Mutating a nanobody against a TcmI family polyketide cyclase

A tryptophan flanked by other nonpolar side chains marked the binding site on the target, a TcmI family type II polyketide cyclase from an unclassified Streptomyces. Nothing was tested at the bench; all structures and binding effects came from computation.

Target sequence: MQYTLIVARMDPQDTDRVADIWAESDATDLPHLVGVQHRRLFQYQGLYFQLIGSEERIGDRIEEVRGHELFQDVNEKLKPHIGAYDPQTWHSPADAMAKEFYSWNA

Starting nanobody: QVQLVESGGGLVQAGGSLRLSCAASGSTSSVNIYGWYRQAPGKERELVAAIETGGPRTYYADSVKGRFTISRDNAKNTVYLQMNSLKPEDTAVYYCAALAFAFFTEYWGQGTQVTVSS

The two are predicted to dock like this:
Amino acid sequence: MQYTLIVARMDPQDTDRVADIWAESDATDLPHLVGVQHRRLFQYQGLYFQLIGSEERIGDRIEEVRGHELFQDVNEKLKPHIGAYDPQTWHSPADAMAKEFYSWNA
Amino acid sequence: QVQLVESGGGLVQAGGSLRLSCAASGSTSSVNIYGWYRQAPGKERELVAAIETGGPRTYYADSVKGRFTISRDNAKNTVYLQMNSLKPEDTAVYYCAALAFAFFTEYWGQGTQVTVSS
């Protein structure tokens, strides 16, 4: 199981709308096309956290689907609600992704 | 698939101005933020300026505030960086980047050289 944690900014008032957008997207083929098995969304004081579980790294699958209508649709619907949380400190956009530094499994 | 092509780089005297352009094509409706980054030889790539597509926010590195302005022409799918009061330390390859937040997908241009002579 591979985990990806994305950190972004989101207005706390938008949690229901963002949840609806992802629920609609997860009901399509998109999670299968990307290889997503688990998705959890968290909000804390204006921060948005997306935890994605997959058996393989999703980056390679994303390269294959980034032109797909379903991929474009979810990104377009999220656009008014999700923004960069602190891009001034980034050396690249990838710095919005959390760095895993420990894992443990029972 | 988002393709980014930069233009407008070149050689300029200190104190001069340049305007960089980044033409975006392909599935640009999915892009949440456009940014300009720069990398000087032997240094890490750093953010210069960024602009959100879904809201009014812009971001600037402290080293360029008041001198550089990022803007966007939605009709042309083009992002601009107006660089004024250029200094030799602004010499770098400037890259346009785009980010879609749903799956944190980034796209990069090939870069354009800016050289500021003293």

Residues are numbered sequentially along each chain, not by an antibody scheme. Mutated residues belong to the nanobody and their contact partners to the target. Each design was compared with the parent sequence, the best one up to that point.

1. Serine 30 in CDR1, which touched target Gln72 and Asn75, was changed to tyrosine. The mutation was predicted to be neutral and was not kept. The ring added contacts with Phe71 and Glu76 and a hydrogen bond to the Arg66 backbone, so a wider footprint alone was apparently not enough.

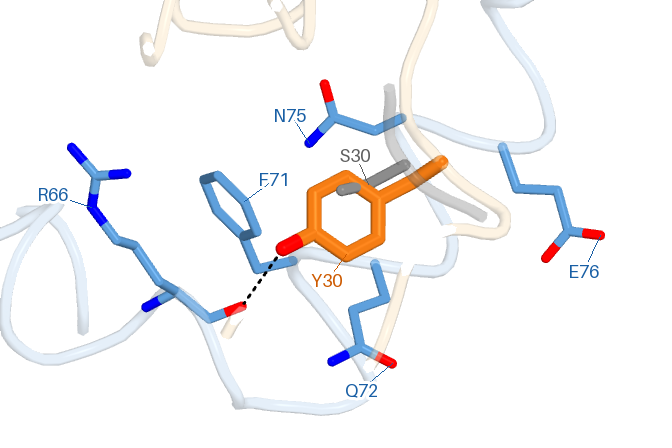
Serine 30 to tyrosine near Arg66, Phe71, Gln72, Asn75 and Glu76, with the old side chain gray, the new one orange and target residues blue. Only one of the repeated predictions is pictured each time, with dashes for its possible hydrogen bonds; the text counts only contacts that most of the models share.

2. This design changed threonine 53 to isoleucine, tyrosine 59 to lysine, phenylalanine 101 to methionine and alanine 102 to leucine. Thr53 had grazed target Lys79, Tyr59 met Pro87, Phe101 covered Ile82 through Ala84, and Ala102 contacted Trp22, Gln50 and Asn75. Predicted binding was weaker, and the parent sequence stayed. The complex could not be modelled reliably, leaving the cause open.

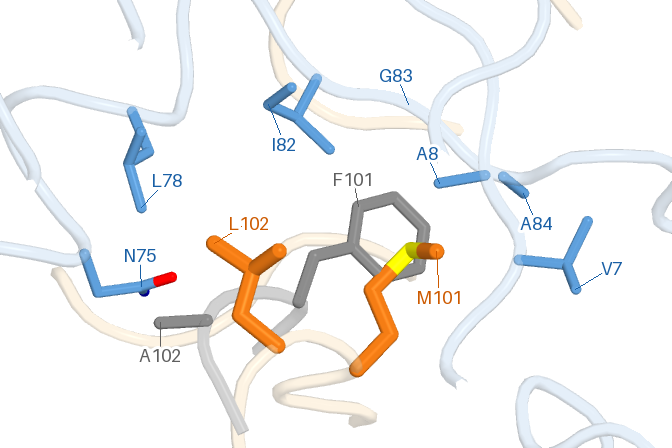
Phenylalanine 101 to methionine and alanine 102 to leucine near target Asn75, Leu78 and Ile82.

3. In CDR3, alanine 100, just reaching target Asn75, went to valine, and phenylalanine 104, against Ile6, Ala94, Ala96 and Met97, went to proline. This better predicted binder became the parent sequence. Val100 rested against Asn75, and Pro104 against Ile6 and Pro93. Valine may have filled a gap and proline stiffened the loop, but neither was tested alone.

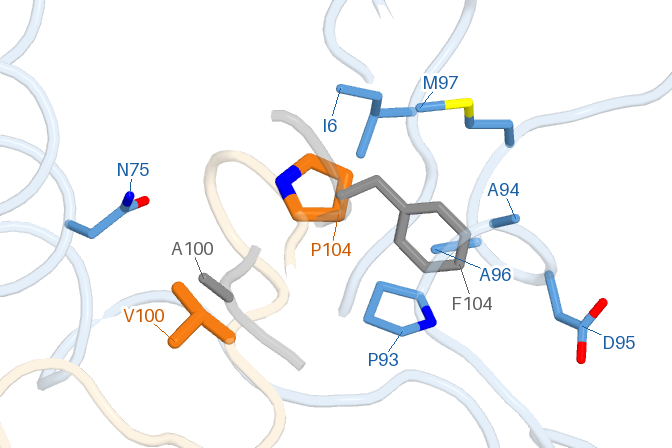
Alanine 100 to valine and phenylalanine 104 to proline near target Ile6, Asn75 and Pro93.

4. Serine 27, hydrogen-bonded to target Gln72, became aspartate, and serine 29, hydrogen-bonded to Glu76, became alanine. The pair was predicted to diminish binding and was dropped. Asp27 kept its bond, while Ala29 traded the Glu76 bond for a backbone bond to Lys79. Added negative charge on the loop facing Glu76 may have been unfavorable.

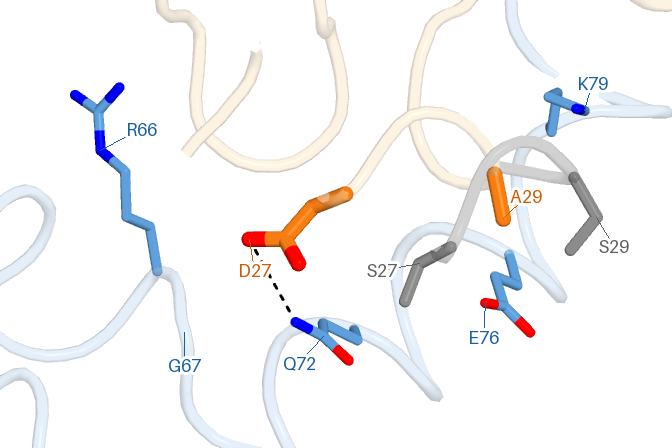
Serine 27 to aspartate and serine 29 to alanine near target Gln72, Glu76 and Lys79.

5. Glutamate 52 in CDR2, at the fringe of target Arg9, was mutated to arginine, and alanine 102, now against Leu78 and Ile82, to aspartate. Predicted binding was much weaker, so both were discarded. No trustworthy structure emerged, though burying a carboxylate among nonpolar residues and bringing two arginines together were both plausible costs.

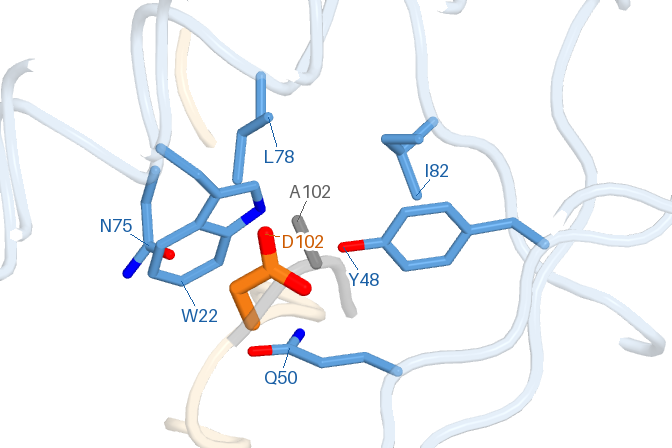
Alanine 102 to aspartate near target Trp22, Gln50, Leu78 and Ile82.

6. Arginine 57, close to target Arg9 and hydrogen-bonded to the Ala84 backbone, became serine, while threonine 105, touching Phe71, became glycine. The result was a far poorer predicted binder and was set aside. Its placement was uncertain, but any relief of charge repulsion may have been outweighed by lost contacts or a floppier CDR3.

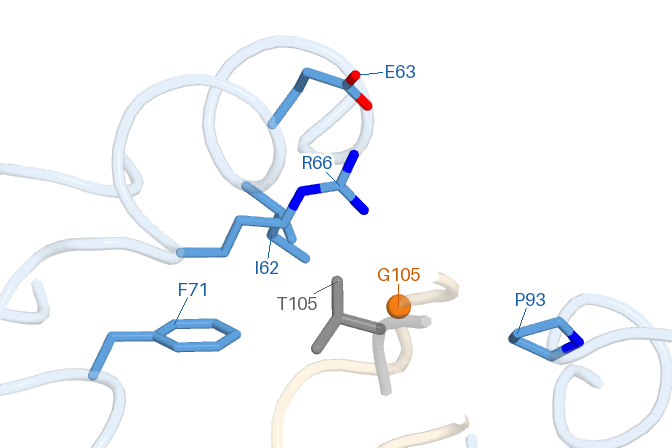
Threonine 105 to glycine near target Ile62, Arg66 and Phe71.

7. Alanine 102, beside target Leu78 and Ile82 and backbone-bonded to Gln50, was changed to serine. This was predicted to be harmful, and alanine stayed. Ser102 touched Trp22 and hydrogen-bonded to Asn75 but left Leu78 and Ile82, suggesting that a polar bond did not repay the lost nonpolar contact.

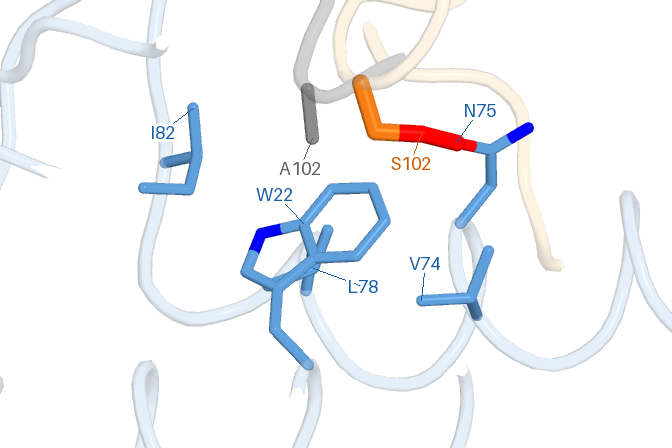
Alanine 102 to serine near target Trp22, Asn75, Leu78 and Ile82.

8. Leucine 99 in CDR3, lying against target Pro93, became phenylalanine. Predicted binding was weaker, and the parent sequence was retained. The ring reached Trp90, Ser92 and Pro93, but nanobody Phe101 lost Pro93 and Thr53 lost its bond to Lys79. In this background, the larger residue may have unsettled its neighbors.

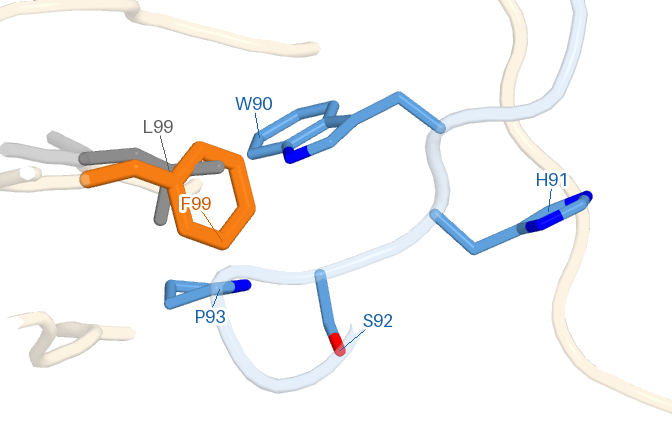
Leucine 99 to phenylalanine near target Trp90, His91, Ser92 and Pro93.

9. The mutations were asparagine 32 to aspartate, tyrosine 59 to phenylalanine, leucine 99 to isoleucine and proline 104 to threonine. Asn32 had bonded to the target's Ile82 backbone, Tyr59 lacked a consistent partner, Leu99 touched Pro93, and Pro104 met Ile6 and Pro93. The set was predicted to be strongly deleterious and was dropped. Without a dependable model, no single mutation could be blamed.

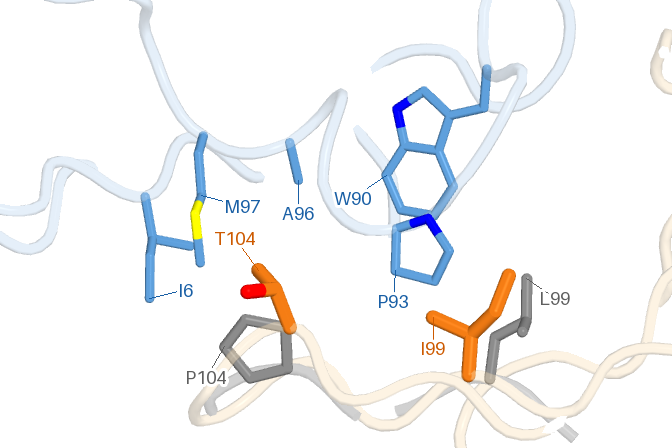
Leucine 99 to isoleucine and proline 104 to threonine near target Ile6, Trp90 and Pro93.

10. This design combined arginine 57 to serine, phenylalanine 101 to lysine, alanine 102 to glycine and glutamate 106 to leucine. The old residues had contacted, respectively, target Ala84; Ala84, Trp90 and Pro93; Gln50, Leu78 and Ile82; and Arg66 and Pro93. Predicted binding was far weaker, and none was kept. The binding mode was unresolved, though stripping nonpolar surface from positions 101 and 102 may have contributed.

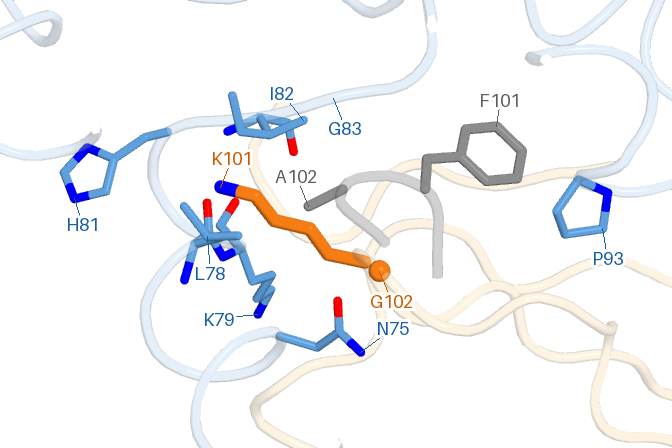
Phenylalanine 101 to lysine and alanine 102 to glycine, overlaid on the parent's pose, near target Leu78, Ile82 and Pro93.

11. Serine 29 went to asparagine, serine 30 to tyrosine, glycine 54 to isoleucine and phenylalanine 103 to tryptophan. Both serines had contacted target Glu76, Gly54 had no regular partner, and Phe103 sat among Trp22, Val34, Ile62 and Phe71. The combination was predicted to boost binding and became the parent sequence. Trp103 additionally reached Val36, Ile52 and Ile58, Ile54 met Lys79 and Pro80, Tyr30 added Gln72, and Asn29 bonded to Lys79 through its backbone. Fuller occupation of the hydrophobic pocket was a likely contributor, although no design isolated it.

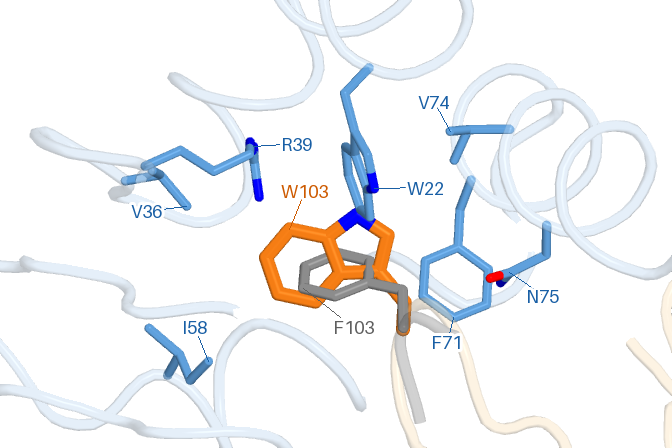
Phenylalanine 103 to tryptophan near target Trp22, Val36, Ile58 and Phe71.

12. Leucine 99, now touching target Trp90 and Pro93, became phenylalanine, and glutamate 106, contacting Arg66, Ser92 and Pro93, became serine. The pair was predicted to be beneficial and was carried forward. Phe99 lay against Trp90 and His91, while Ser106 kept only the backbone bond to Arg66. The contrast with design 8 suggested that phenylalanine depended on its surroundings, or that serine supplied the gain.

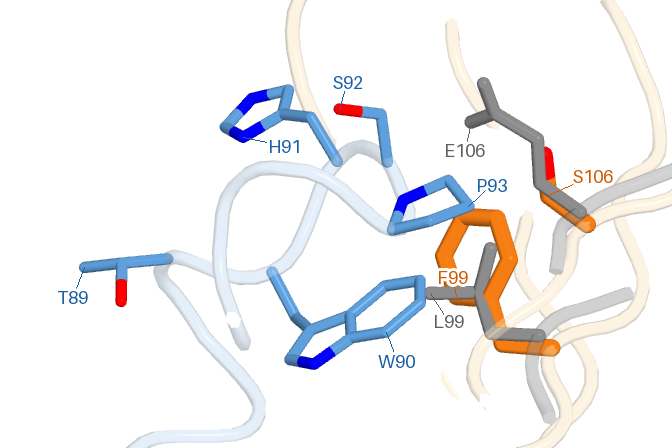
Leucine 99 to phenylalanine and glutamate 106 to serine near target Trp90, His91 and Pro93.

13. Asparagine 29, beside target Glu76 and Lys79, was mutated to aspartate, and tyrosine 30, across Gln72, Asn75 and Glu76, to lysine. This was a much poorer predicted binder and was rejected. Both positions kept their partners, but Asp29 put a negative charge next to Glu76, a probable source of repulsion.

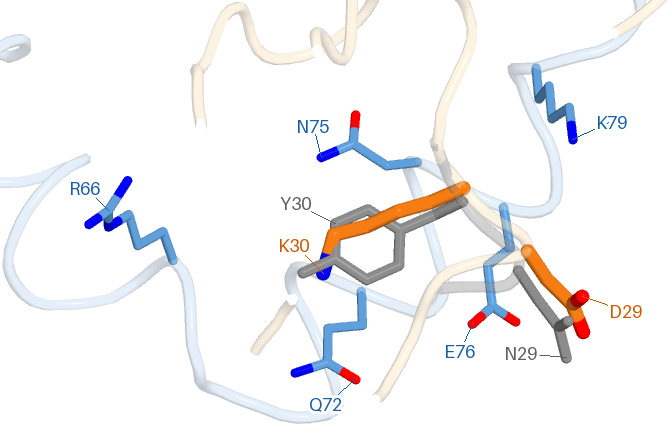
Asparagine 29 to aspartate and tyrosine 30 to lysine near target Gln72, Glu76 and Lys79.

14. Isoleucine 33 in CDR1, in marginal contact with target Pro87, was changed to methionine. Predicted binding was stronger, making this the parent sequence. Met33 settled against Pro87, and nanobody framework residues Tyr37 and Leu47 gained contacts with His91. The longer, unbranched side chain probably reached the proline more easily.

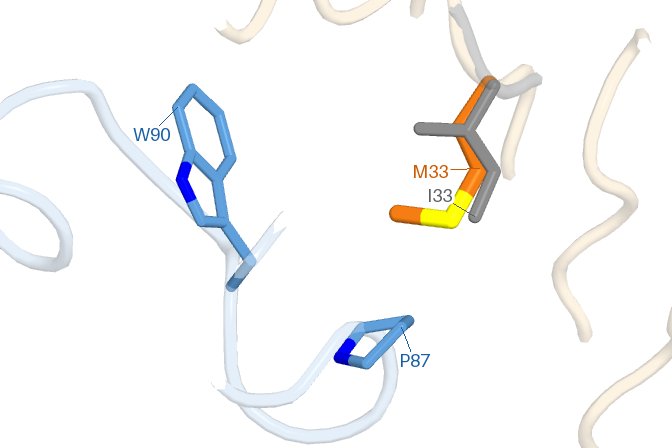
Isoleucine 33 to methionine near target Pro87 and Trp90.

15. Alanine 102, still against target Leu78 and Ile82, became methionine. The mutation was predicted to be deleterious and was not adopted. Met102 added Ile6, Trp22 and Tyr48, while neighboring nanobody Trp103 lost Ile6, hinting at crowding in the pocket.

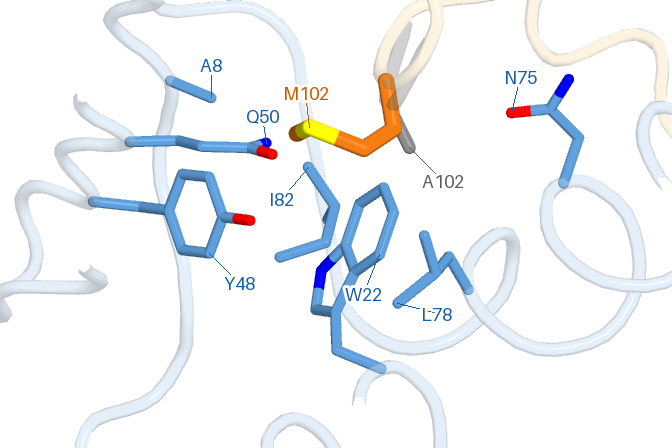
Alanine 102 to methionine near target Trp22, Tyr48, Leu78 and Ile82.

16. Phenylalanine 99, against target Trp90 and His91, went to tyrosine, and tyrosine 107, lying along Arg66 and bonded to its backbone, went to serine. The pair was predicted to diminish binding sharply and was discarded. Tyr99 kept the same partners, and Ser107 hydrogen-bonded to Arg66 without covering it. Losing the ring against arginine, or partly burying a hydroxyl at 99, could have been responsible.

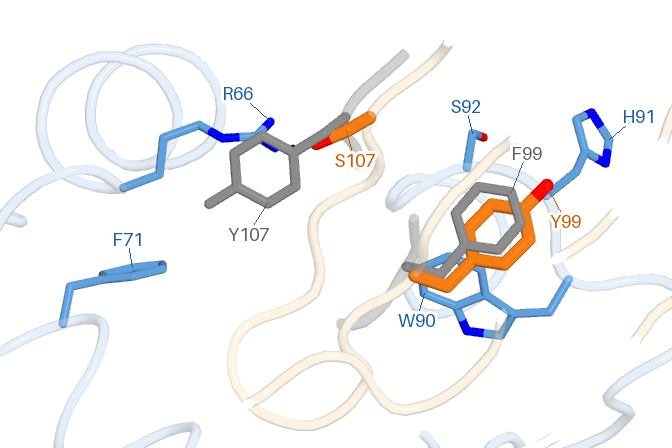
Phenylalanine 99 to tyrosine and tyrosine 107 to serine near target Arg66, Trp90 and His91.

17. Tyrosine 30, spanning target Gln72, Asn75 and Glu76, reverted to serine, and serine 106, backbone-bonded to Arg66, became leucine. Predicted binding was weaker, and the parent sequence stood. Ser30 lost Gln72, while Leu106 reached Trp90 and Pro93 and nanobody Phe99 lost His91. Leucine may have crowded Phe99, though the reversion could also have mattered.

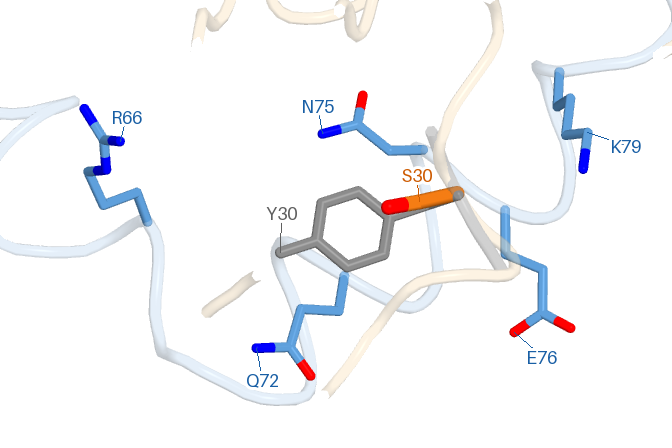
Tyrosine 30 to serine near target Gln72, Asn75 and Glu76.

The best overall was design 14, which also carried the mutations from designs 3, 11 and 12. It was a far better predicted binder than the starting nanobody, with a confidently modelled interface.

Final nanobody: QVQLVESGGGLVQAGGSLRLSCAASGSTNYVNMYGWYRQAPGKERELVAAIETIGPRTYYADSVKGRFTISRDNAKNTVYLQMNSLKPEDTAVYYCAAFVFAWPTSYWGQGTQVTVSS

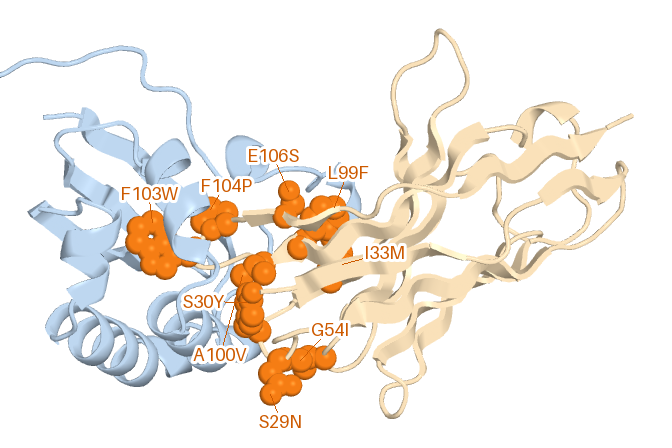
The whole final complex, with the target pale blue, the nanobody pale orange and side chains that differ from the start as orange spheres.

The predictions favored an interface centered on CDR3, with a large aromatic, Trp103, in the target pocket lined by Trp22, Val34, Ile58, Ile62 and Phe71. Next to it, position 102 suited small, nonpolar alanine better than serine or methionine. The best design framed these with Val100, Pro104 and Thr105, set Phe99 and Phe101 against target Trp90, and paired a small Ser106 with aromatic Tyr107 at target Arg66. Around the rim, the predictions favored Met33 against target Pro87 and, as part of a group, Ile54 by Pro80 and uncharged Asn29 and Tyr30 by Glu76. They argued against acidic residues near target Glu76, charges at nanobody positions 101 and 102, and glycine at 102 or 105, although these appeared only in combinations. Extra contacts that came at a neighbor's expense were often predicted to weaken binding.